# Antibody Fv against a phosphopantetheinyl transferase: interface notes

## The starting design and how it sits

The target is a 4'-phosphopantetheinyl transferase family protein from Actinomyces, possibly one domain of it. Enzymes of this family attach the phosphopantetheine arm to carrier proteins. The binder is an antibody Fv, with one heavy-chain and one light-chain variable domain. Structures and binding changes on this page are all computed predictions; none has been measured.

Target sequence: MSALGIDAEPDRALSADVARALVMPADRLPDDAHALVALLCAKEAAAKAFVSMGAPTRDFRLSTVRFFDKDGFMVLGRDGHPAMNGKWRRSDGLVLAVVAVTCCDRPRF

Starting design, both chains: VH: EVQLVESGGGLVQPGGSLRLSCAASGYTYTYQTMNWVRQAPGKGLEWMGWIFIFTGETIYADSVKGRFTFSLDTSKSTAYLQMNSLRAEDTAVYYCARPSSYNYFQYWGQGTLVTVSS VL: DIQMTQSPSSLSASVGDRVTITCKASQNVYKILAWYQQKPGKAPKALIYSASRLQSGVPYRFSGSGSGTDFTLTISSLQPEDFATYYCQQGLEDPYTFGQGTKVEIK

The predicted pose of the binder on its target:
Amino acid sequence: MSALGIDAEPDRALSADVARALVMPADRLPDDAHALVALLCAKEAAAKAFVSMGAPTRDFRLSTVRFFDKDGFMVLGRDGHPAMNGKWRRSDGLVLAVVAVTCCDRPRF
Amino acid sequence: EVQLVESGGGLVQPGGSLRLSCAASGYTYTYQTMNWVRQAPGKGLEWMGWIFIFTGETIYADSVKGRFTFSLDTSKSTAYLQMNSLRAEDTAVYYCARPSSYNYFQYWGQGTLVTVSS
Amino acid sequence: DIQMTQSPSSLSASVGDRVTITCKASQNVYKILAWYQQKPGKAPKALIYSASRLQSGVPYRFSGSGSGTDFTLTISSLQPEDFATYYCQQGLEDPYTFGQGTKVEIK
Repeated sequence: MSALGIDAEPDRALSADVARALVMPADRLPDDAHALVALLCAKEAAAKAFVSMGAPTRDFRLSTVRFFDKDGFMVLGRDGHPAMNGKWRRSDGLVLAVVAVTCCDRPRF
Repeated sequence: EVQLVESGGGLVQPGGSLRLSCAASGYTYTYQTMNWVRQAPGKGLEWMGWIFIFTGETIYADSVKGRFTFSLDTSKSTAYLQMNSLRAEDTAVYYCARPSSYNYFQYWGQGTLVTVSS
Repeated sequence: DIQMTQSPSSLSASVGDRVTITCKASQNVYKILAWYQQKPGKAPKALIYSASRLQSGVPYRFSGSGSGTDFTLTISSLQPEDFATYYCQQGLEDPYTFGQGTKVEIK
């Protein structure tokens, strides 16, 4: 099963109230001022990918996101939902995130 | 540069209590956990739990749950480890460690030794 | 809980040797694996993160590979300062477990 999720958000500071609703202790964010927007984009993109798979909608804040390298992230699998791989970047005043679900992207024979 | 400095270790009798501090300086990232890791003499590393700096939520390893408490004084950039009902097997060097934006403990304190002996 | 098993538990090697240490996770940890070096009396120091990424300031003779459950730390040409104990650690979920350690002795 393959699915794609995309999100774009204005590249600006988010309030403490938004951060409280968004950030979970197991999340790992990029170390910069855009970390919260990147996390929001990643979680929104994951939610859209779940919808496109026909999966039940869940509170996107419950997704655990782990950022890697400068532009990569993973959304951890949970409750039977597969893990997703993603990319993010900043462009033209926006933060963009894309996730993909593929059954064969992780450890192969 | 981020620095972590533990303090408060020492000699204590079984059943006693001790409070360790982990002072952070330099650039500190609030959306991360502060982790406590201990190492008994001649043994490996044991993760003990974390406190989420942003909210104060805590998770404890089963070996210390109920006896140890993590807390924060965010105004001083300091995390605390309160140890109660200490046992001989709690003798160890205690480290605080913080993840980077990647999934590993990039920052470690120098460690503080706790000796529990009768 | 995810169990992390290192092998060997210790080894002796000569300066210039290629050294390989393995780490096996009891379940898939993707690439969320780190390697640490610890010298006596010192805190652990991160060498490798995300299975294969070299931490800043770490000599290029250190490398990591693997994903999923099987991981390897390699020292391509052992130096006298590499005498230490090495630990792998999964960073996927708490408890963030470490391997038992591998003590590397020179000679």

Numbering runs sequentially along each chain. In the model, the heavy-chain covers the target's loop from Val23 to Asp31 and the nearby helix residues Ala19, Arg20 and Leu36. Heavy-chain Tyr31 and Phe52 supply much of the nonpolar contact there. CDR-H3 reaches across to target Arg66, Phe68 and Asp69, where the light-chain joins it and extends the interface to Met74, Leu76 and Ala83. The site mixes greasy patches with charged residues, notably Arg28, Arg66 and Asp69.

Each mutant below carries two changes and is compared with the working design, meaning the best one so far.

## The Val23–Pro25 loop and the Asp69 edge

The first mutant combines heavy-chain Tyr31 to Val and heavy-chain Phe52 to Trp. Tyr31 packs against target Ala19, Val23, Leu29 and Leu36, while Phe52 lies on Val23, Met24 and Pro25. Affinity annotation (Tyr31 to Val, Phe52 to Trp): a large predicted decline from the working design, which stays as it is. The model gives no reliable placement for either new side chain. One plausible reason is that Val offers much less surface than Tyr to the greasy patch.

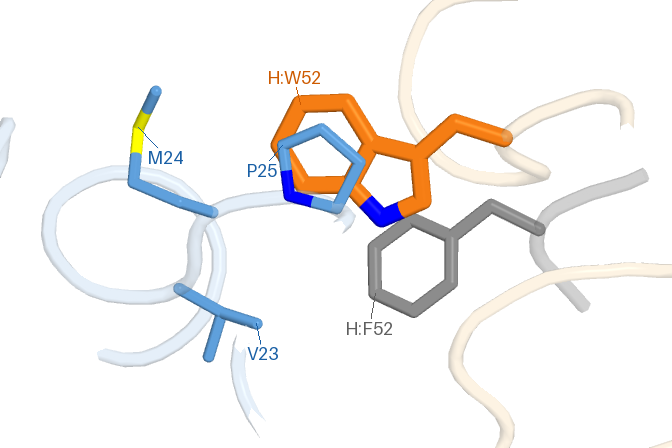
Heavy-chain Phe52 to Trp near target Val23, Met24 and Pro25, with the old side chain in gray, the new one in orange and the target in blue. Throughout, dashed lines are the polar contacts of just the one model drawn; the discussion ignores those that don't recur across predictions.

The next mutant pairs heavy-chain Tyr102 to Arg with light-chain Tyr96 to His. Tyr102 packs on target Phe68 and Asp69, and its side chain hydrogen-bonds to the backbone of Asp69. Tyr96 hydrogen-bonds to Arg28. For this pair, predicted binding to the target is much lower, so neither change is kept. Neither new residue is placed with confidence. Arg lacks the aromatic ring that Tyr102 sets against Phe68, which may be part of the loss.

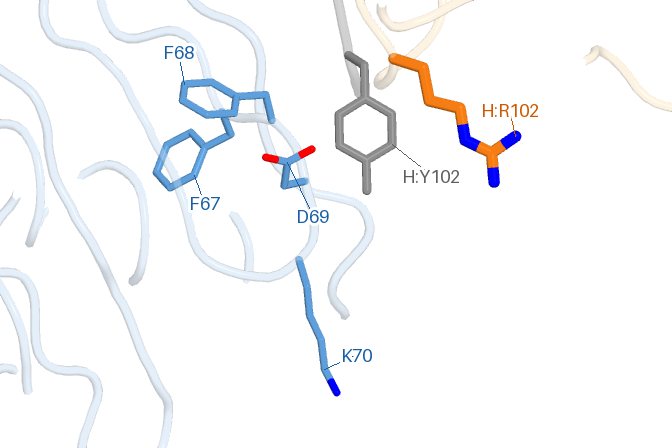
Heavy-chain Tyr102 to Arg near target Phe67, Phe68, Asp69 and Lys70.

Heavy-chain Tyr102 to Arg appears again, now with heavy-chain Phe52 to Gly. The old residues are the same two anchors, one on the Val23–Pro25 loop and one at Phe68 and Asp69. Versus the working design, this mutant is probably much the weaker binder, and it is set aside. The predicted contacts are again too uncertain to read. Gly has no side chain to fill the place of Phe52, a likely contributor, but the two changes cannot be separated.

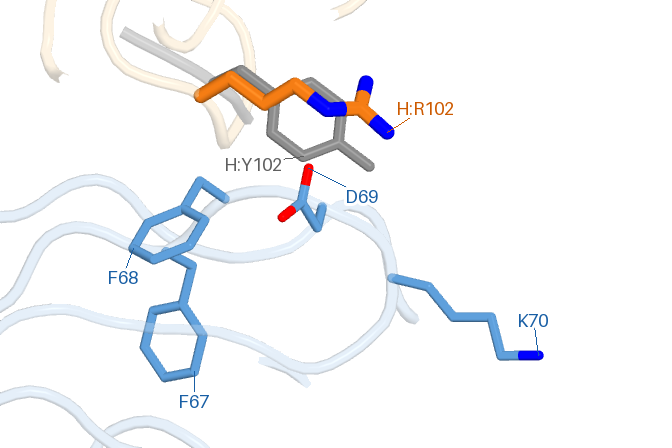
Heavy-chain Tyr102 to Arg, shown with target Phe67, Phe68, Asp69 and Lys70.

## CDR-H1, CDR-H2 and the Arg28 contact

This mutant changes heavy-chain Tyr29 to Asn and light-chain Tyr96 to Phe. Tyr29 packs on target Asp31, and Tyr96 makes its hydrogen bond to Arg28. Entry — Tyr29 to Asn with Tyr96 to Phe, binder against the target: a large predicted regression, and the working design stands. No trustworthy position emerges for either replacement. Phe has no hydroxyl, so it cannot make the hydrogen bond to Arg28; that may matter here.

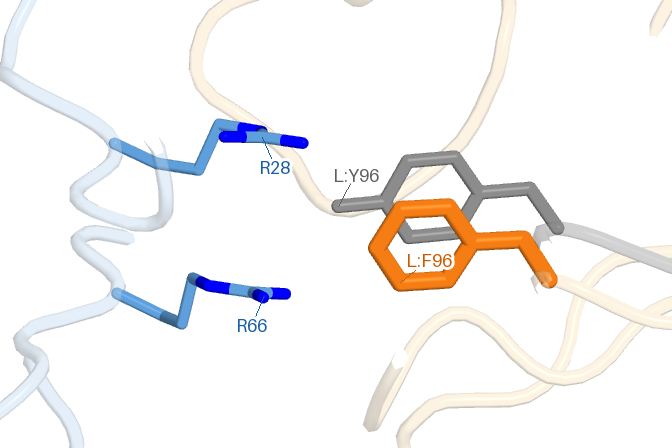
Light-chain Tyr96 to Phe near target Arg28 and Arg66.

Next come heavy-chain Phe54 to Leu and heavy-chain Glu57 to Asn. Phe54 packs on target Ala19 and Arg20, whereas Glu57 only grazes Pro25. Affinity annotation (Phe54 to Leu, Glu57 to Asn): a predicted decline from the working design, which is retained. Leu54 still packs on Arg20 but loses Ala19, and Asn57 has no lasting contact. These small differences do not show which change is responsible.

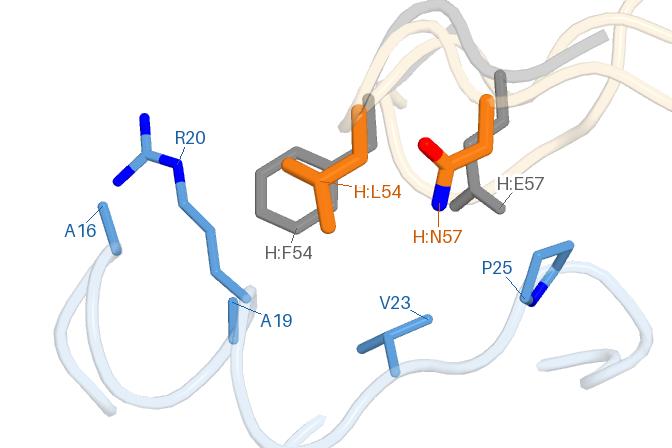
Heavy-chain Phe54 to Leu and Glu57 to Asn near target Ala16, Ala19, Arg20, Val23 and Pro25.

## CDR-H3 and CDR-L1 across the central strands

Here heavy-chain Asn103 becomes Asp and light-chain Lys31 becomes Met. Asn103 hydrogen-bonds to target Arg66 and packs on it; Lys31 has no steady contact. For Asn103 to Asp with Lys31 to Met, predicted binding to the target is higher, and both changes enter the working design. Asp103 forms salt bridges with Arg28 and Arg66, while Met31 packs on Phe68 and Met74. A negative charge between two arginines is a sensible match, though the nonpolar Met may contribute as well.

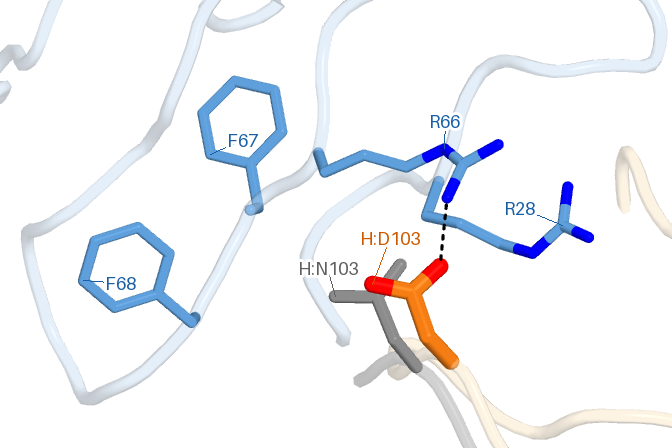
Heavy-chain Asn103 to Asp near target Arg28, Arg66, Phe67 and Phe68.

The following mutant changes heavy-chain Tyr31 to Phe and light-chain Met31 to Arg. Tyr31 still packs on target Ala19, Val23, Leu29 and Leu36, and Met31 on Phe68 and Met74. Versus the working design, this mutant is probably the weaker binder, so neither change is carried forward. Phe31 keeps all four contacts. Arg31 keeps Phe68 and gains a salt bridge with Asp69, but loses Met74. A charged side chain may suit this greasy spot less well than Met, even with the new salt bridge.

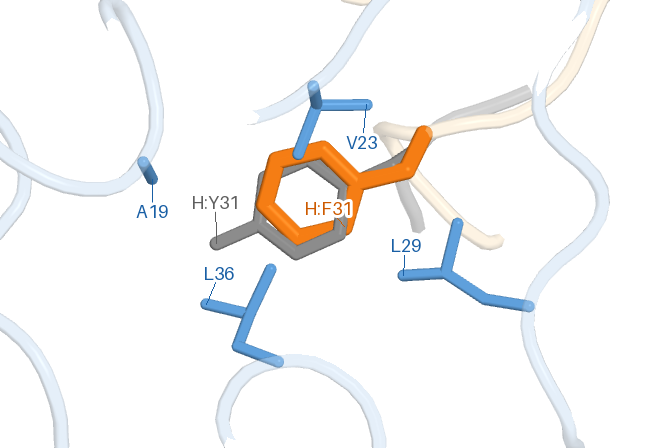
Heavy-chain Tyr31 to Phe near target Ala19, Val23, Leu29 and Leu36.

Heavy-chain Phe54 to Leu returns, this time with light-chain Asn28 to Pro. Phe54 packs on target Ala19 and Arg20; Asn28 touches nothing steadily. Entry — Phe54 to Leu with Asn28 to Pro, binder against the target: a predicted improvement, and both become part of the working design. Leu54 keeps only Arg20, Pro28 makes no contact, Phe52 gains packing on Val23, and Asp103 loses its salt bridge with Arg28. The contacts do not explain the gain, nor why Leu54 fares differently here than beside Asn57.

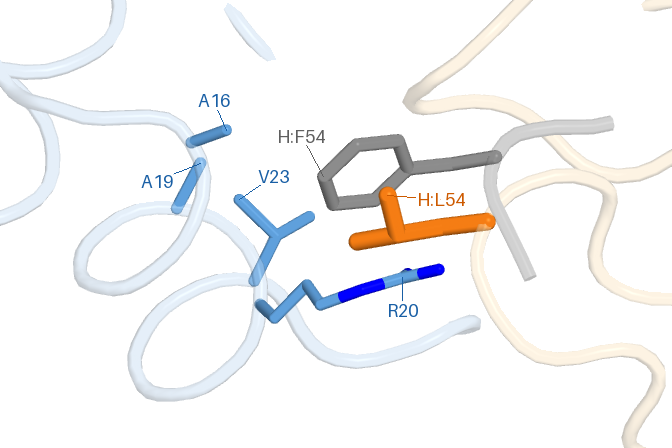
Heavy-chain Phe54 to Leu near target Ala16, Ala19, Arg20 and Val23.

## CDR-L3 at Arg66 and CDR-H3 at Asp69

Light-chain Gly91 to Tyr is combined with light-chain Glu93 to Ser. The backbone of Gly91 hydrogen-bonds to target Arg66, while Glu93 has no steady contact. Affinity annotation (Gly91 to Tyr, Glu93 to Ser): a large predicted decline from the working design, which is unchanged. The model is unsure where either residue goes. A bulky aromatic ring in place of Gly may crowd this spot.

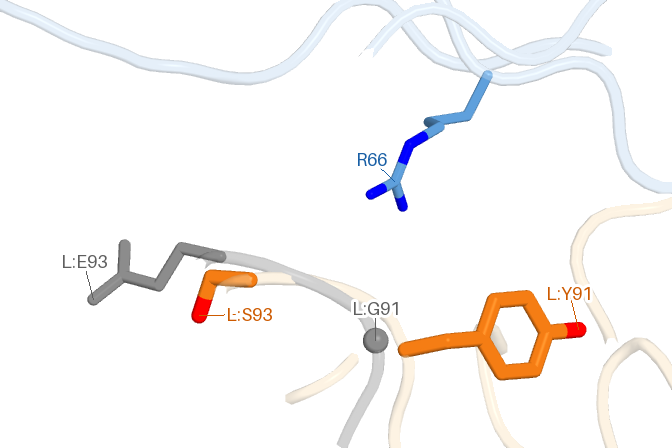
Light-chain Gly91 to Tyr and Glu93 to Ser near target Arg66.

Another mutant takes heavy-chain Phe52 to Ile and heavy-chain Tyr102 to Phe. Phe52 packs on target Val23, Met24 and Pro25. Tyr102 now packs on Phe67 and Phe68, and its side chain hydrogen-bonds to the backbone of Asp69. For this pair, predicted binding to the target is much lower, and both changes are dropped. The new contacts cannot be read with confidence. Phe102 keeps the ring but lacks the hydroxyl, so the loss of that hydrogen bond is a reasonable suspect.

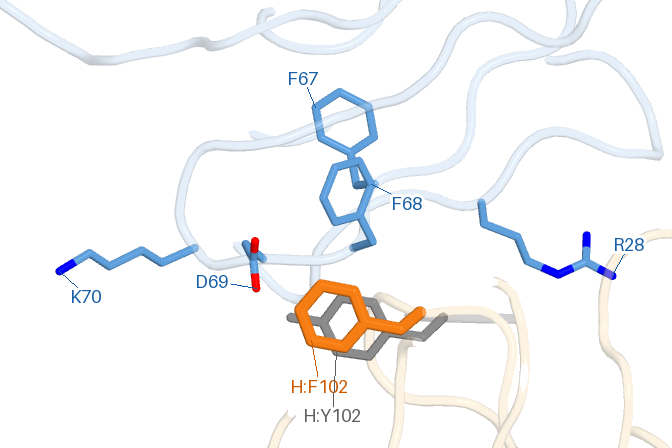
Heavy-chain Tyr102 to Phe near target Arg28, Phe67, Phe68, Asp69 and Lys70.

## The outer contacts: Arg20, Met74 and Ala83

Heavy-chain Leu54 to Gln is tried with light-chain Tyr30 to Leu. Leu54 packs on target Arg20, and Tyr30 on Met74 and Ala83. Versus the working design, this mutant is probably much the weaker binder, and it goes no further. The Gln54 side chain hydrogen-bonds to the backbone of Arg20, while Leu30 keeps Met74 but loses Ala83. The smaller Leu offers less surface than Tyr, but that alone hardly accounts for so large a drop.

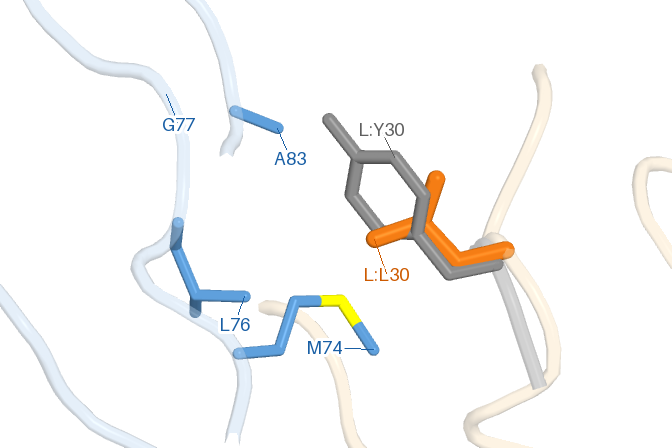
Light-chain Tyr30 to Leu near target Met74, Leu76, Gly77 and Ala83.

The light-chain then receives Ile32 to Asn and Tyr96 to Phe. In the working design, Ile32 makes only slight contact with target Arg66 and Leu76, and Tyr96 likewise with Ala26, Arg28 and Arg66. Entry — Ile32 to Asn with Tyr96 to Phe, binder against the target: a large predicted regression, so the working design holds. Asn32 lightly meets Arg66 and Phe109, and Phe96 only Arg28. Leu54 gains Val23, but light-chain Met31 loses both Phe68 and Met74. Polar Asn may be a poor substitute for greasy Ile beside Met31.

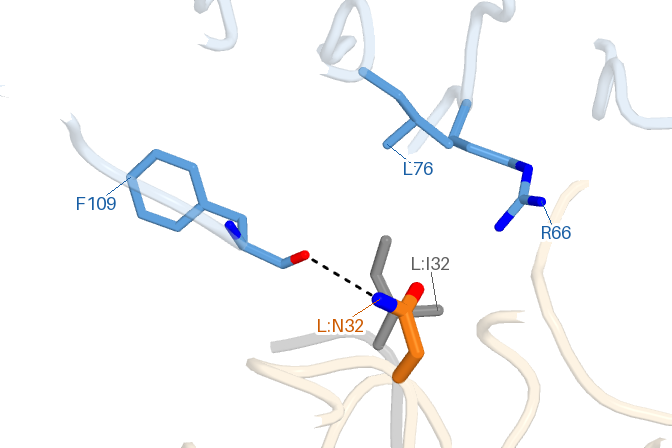
Light-chain Ile32 to Asn near target Arg66, Leu76 and Phe109.

Heavy-chain Leu54 to Phe joins light-chain Tyr30 to Asn. Leu54 packs on target Arg20, and Tyr30 on Met74 and Ala83. Affinity annotation (Leu54 to Phe, Tyr30 to Asn): a predicted decline from the working design, which keeps Leu54 and Tyr30. Phe54 reaches both Ala19 and Arg20, and heavy-chain Tyr29 gains Leu29 and a hydrogen bond to the backbone of Pro30. Asn30 has no steady contact, however, and Met31 loses Phe68 and Met74. Small, polar Asn cannot replace the nonpolar surface of Tyr, which probably matters.

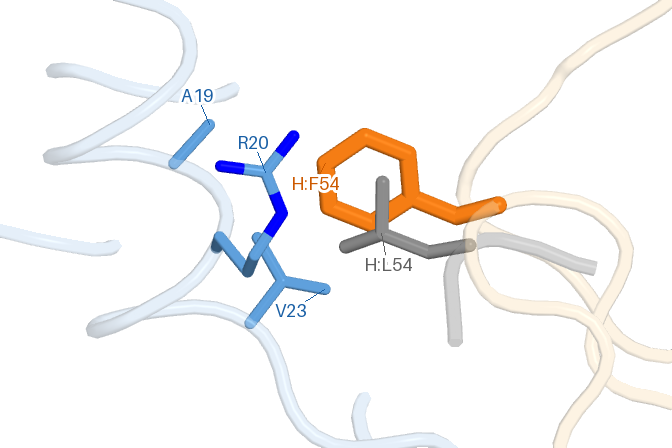
Heavy-chain Leu54 to Phe near target Ala19, Arg20 and Val23.

## Arg28 and the Phe68 strand

Here heavy-chain Pro99 becomes Phe and light-chain Met31 becomes Phe. Pro99 packs on target Arg28, and Met31 on Phe68 and Met74. For Pro99 to Phe with Met31 to Phe, predicted binding to the target is about steady, and neither change is adopted. Both replacements keep the old contacts, and Asp103 regains its salt bridge with Arg28. Swapping one nonpolar side chain for another fits a small net effect.

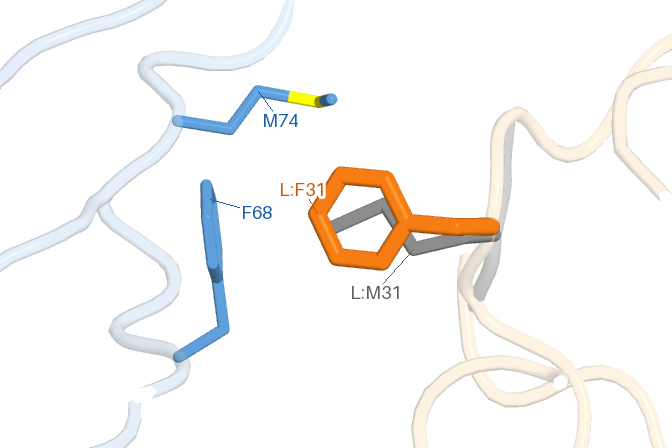
Light-chain Met31 to Phe near target Phe68 and Met74.

Heavy-chain Tyr102 to Phe comes back with light-chain Gly91 to Lys. Tyr102 packs on target Phe67 and Phe68 and hydrogen-bonds to the backbone of Asp69; the Gly91 backbone hydrogen-bonds to Arg66. Versus the working design, this mutant is probably much the weaker binder, and it is not kept. Phe102 holds only Phe68, without the hydrogen bond. Lys91 keeps its backbone bond but brings a positive charge close to Arg28. Asp103 regains Arg28, while heavy-chain Thr33 loses Pro25. Repulsion between like charges may add to the loss at Tyr102.

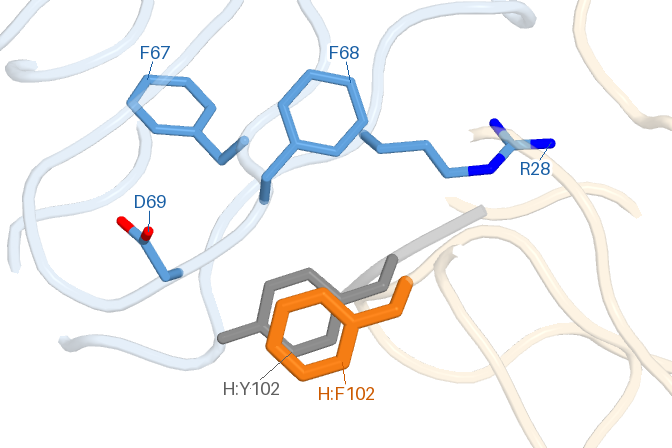
Heavy-chain Tyr102 to Phe near target Arg28, Phe67, Phe68 and Asp69.

## CDR-H2 at Pro25 and CDR-L2 at Asp69

This mutant changes heavy-chain Trp50 to Ile and light-chain Arg53 to Asn. Trp50 packs on target Pro25, and Arg53 forms a salt bridge with Asp69. Entry — Trp50 to Ile with Arg53 to Asn, binder against the target: a predicted regression, leaving the working design in place. The whole pose shifts. Ile50 just brushes Arg28, and Asn53 hydrogen-bonds to Asp69. Tyr31 loses Ala19 and Val23, Thr33 loses Pro25, and Tyr29 moves to Asp32 and Ala33. Asn carries no charge, so it cannot keep the salt bridge, a likely part of the cost.

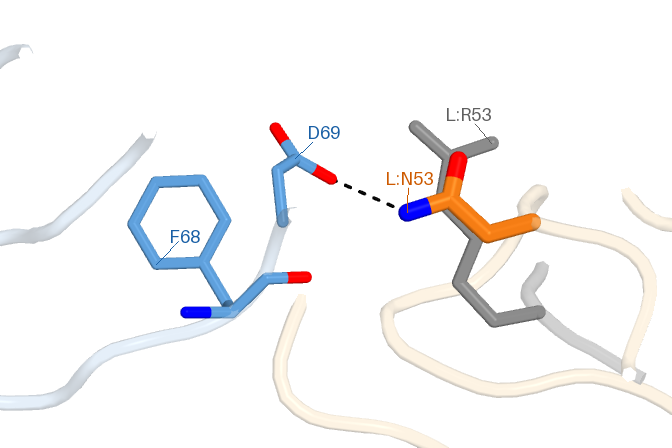
Light-chain Arg53 to Asn near target Phe68 and Asp69.

## CDR-H3 and CDR-L3 near Arg28

Heavy-chain Tyr104 to Arg is paired with light-chain Gly91 to Leu. Tyr104 has no steady contact, and the Gly91 backbone hydrogen-bonds to target Arg66. Affinity annotation (Tyr104 to Arg, Gly91 to Leu): a predicted improvement over the working design, which takes up both. Arg104 still touches nothing steadily, and Leu91 keeps the backbone bond. Elsewhere, the heavy-chain Gln32 side chain hydrogen-bonds to the backbone of Leu29, and Asp103 again bridges to Arg28. That extra charge pairing may help, but the contacts do not say which change brings it about.

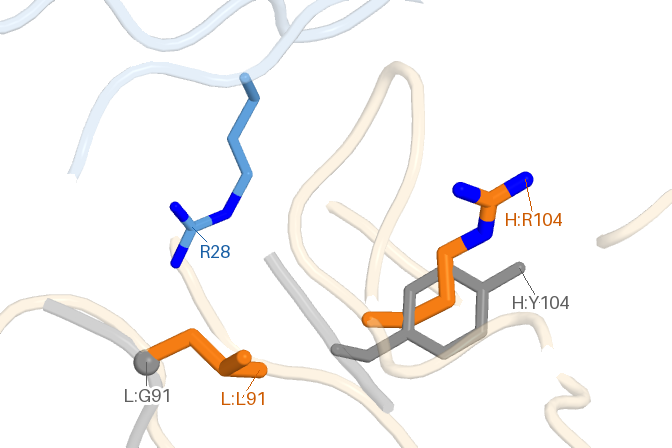
Light-chain Gly91 to Leu and heavy-chain Tyr104 to Arg near target Arg28.

## The resulting design

This last mutant is the best overall, with predicted binding far stronger than the starting design's. It carries heavy-chain Leu54, Asp103 and Arg104, and light-chain Pro28, Met31 and Leu91.

Best design, both chains: VH: EVQLVESGGGLVQPGGSLRLSCAASGYTYTYQTMNWVRQAPGKGLEWMGWIFILTGETIYADSVKGRFTFSLDTSKSTAYLQMNSLRAEDTAVYYCARPSSYDRFQYWGQGTLVTVSS VL: DIQMTQSPSSLSASVGDRVTITCKASQPVYMILAWYQQKPGKAPKALIYSASRLQSGVPYRFSGSGSGTDFTLTISSLQPEDFATYYCQQLLEDPYTFGQGTKVEIK

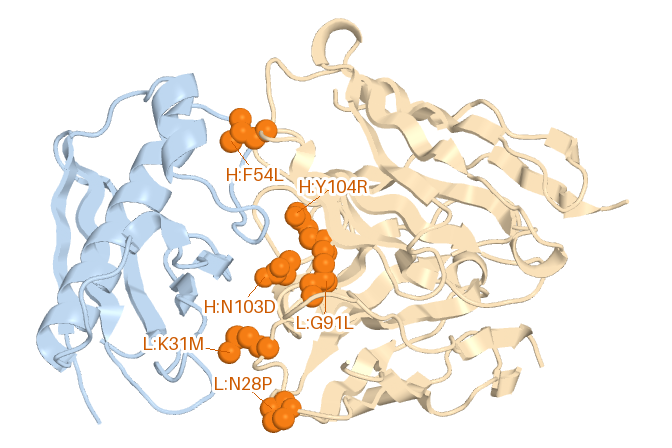
The whole complex, with the target in pale blue, the binder in pale orange and the side chains that differ from the start as orange spheres.

## What this target wants from a binder

The predictions favor aromatic residues where the heavy-chain meets the Ala19–Leu36 patch. Tyr31 and Phe52 are the main anchors, and every mutant that alters either one is predicted to be weaker. Tyr102 needs both its ring, for Phe67 and Phe68, and its hydroxyl, for the backbone of Asp69; Arg and Phe both fare badly there. Each of these changes has a partner, so the cost of any single one is uncertain.

Charge should complement the target. Asp103 suits Arg28 and Arg66, and light-chain Arg53 suits Asp69. Added positive charge near Arg28 looks best avoided, as Lys91 suggests.

On the light-chain, Tyr30 is worth keeping against Met74 and Ala83, and Tyr96 near Arg28. Position 31 favors a nonpolar side chain: Met does well, and Phe appears comparable. Position 91 seems to accept Leu but not Tyr or Lys, provided its backbone still reaches Arg66.

Heavy-chain position 54 is less clear. Leu appears in both a weaker and a stronger mutant, so its partner or the surrounding design matters. Pro28 and Arg104 come with predicted gains but make no steady contact, so their own value remains open.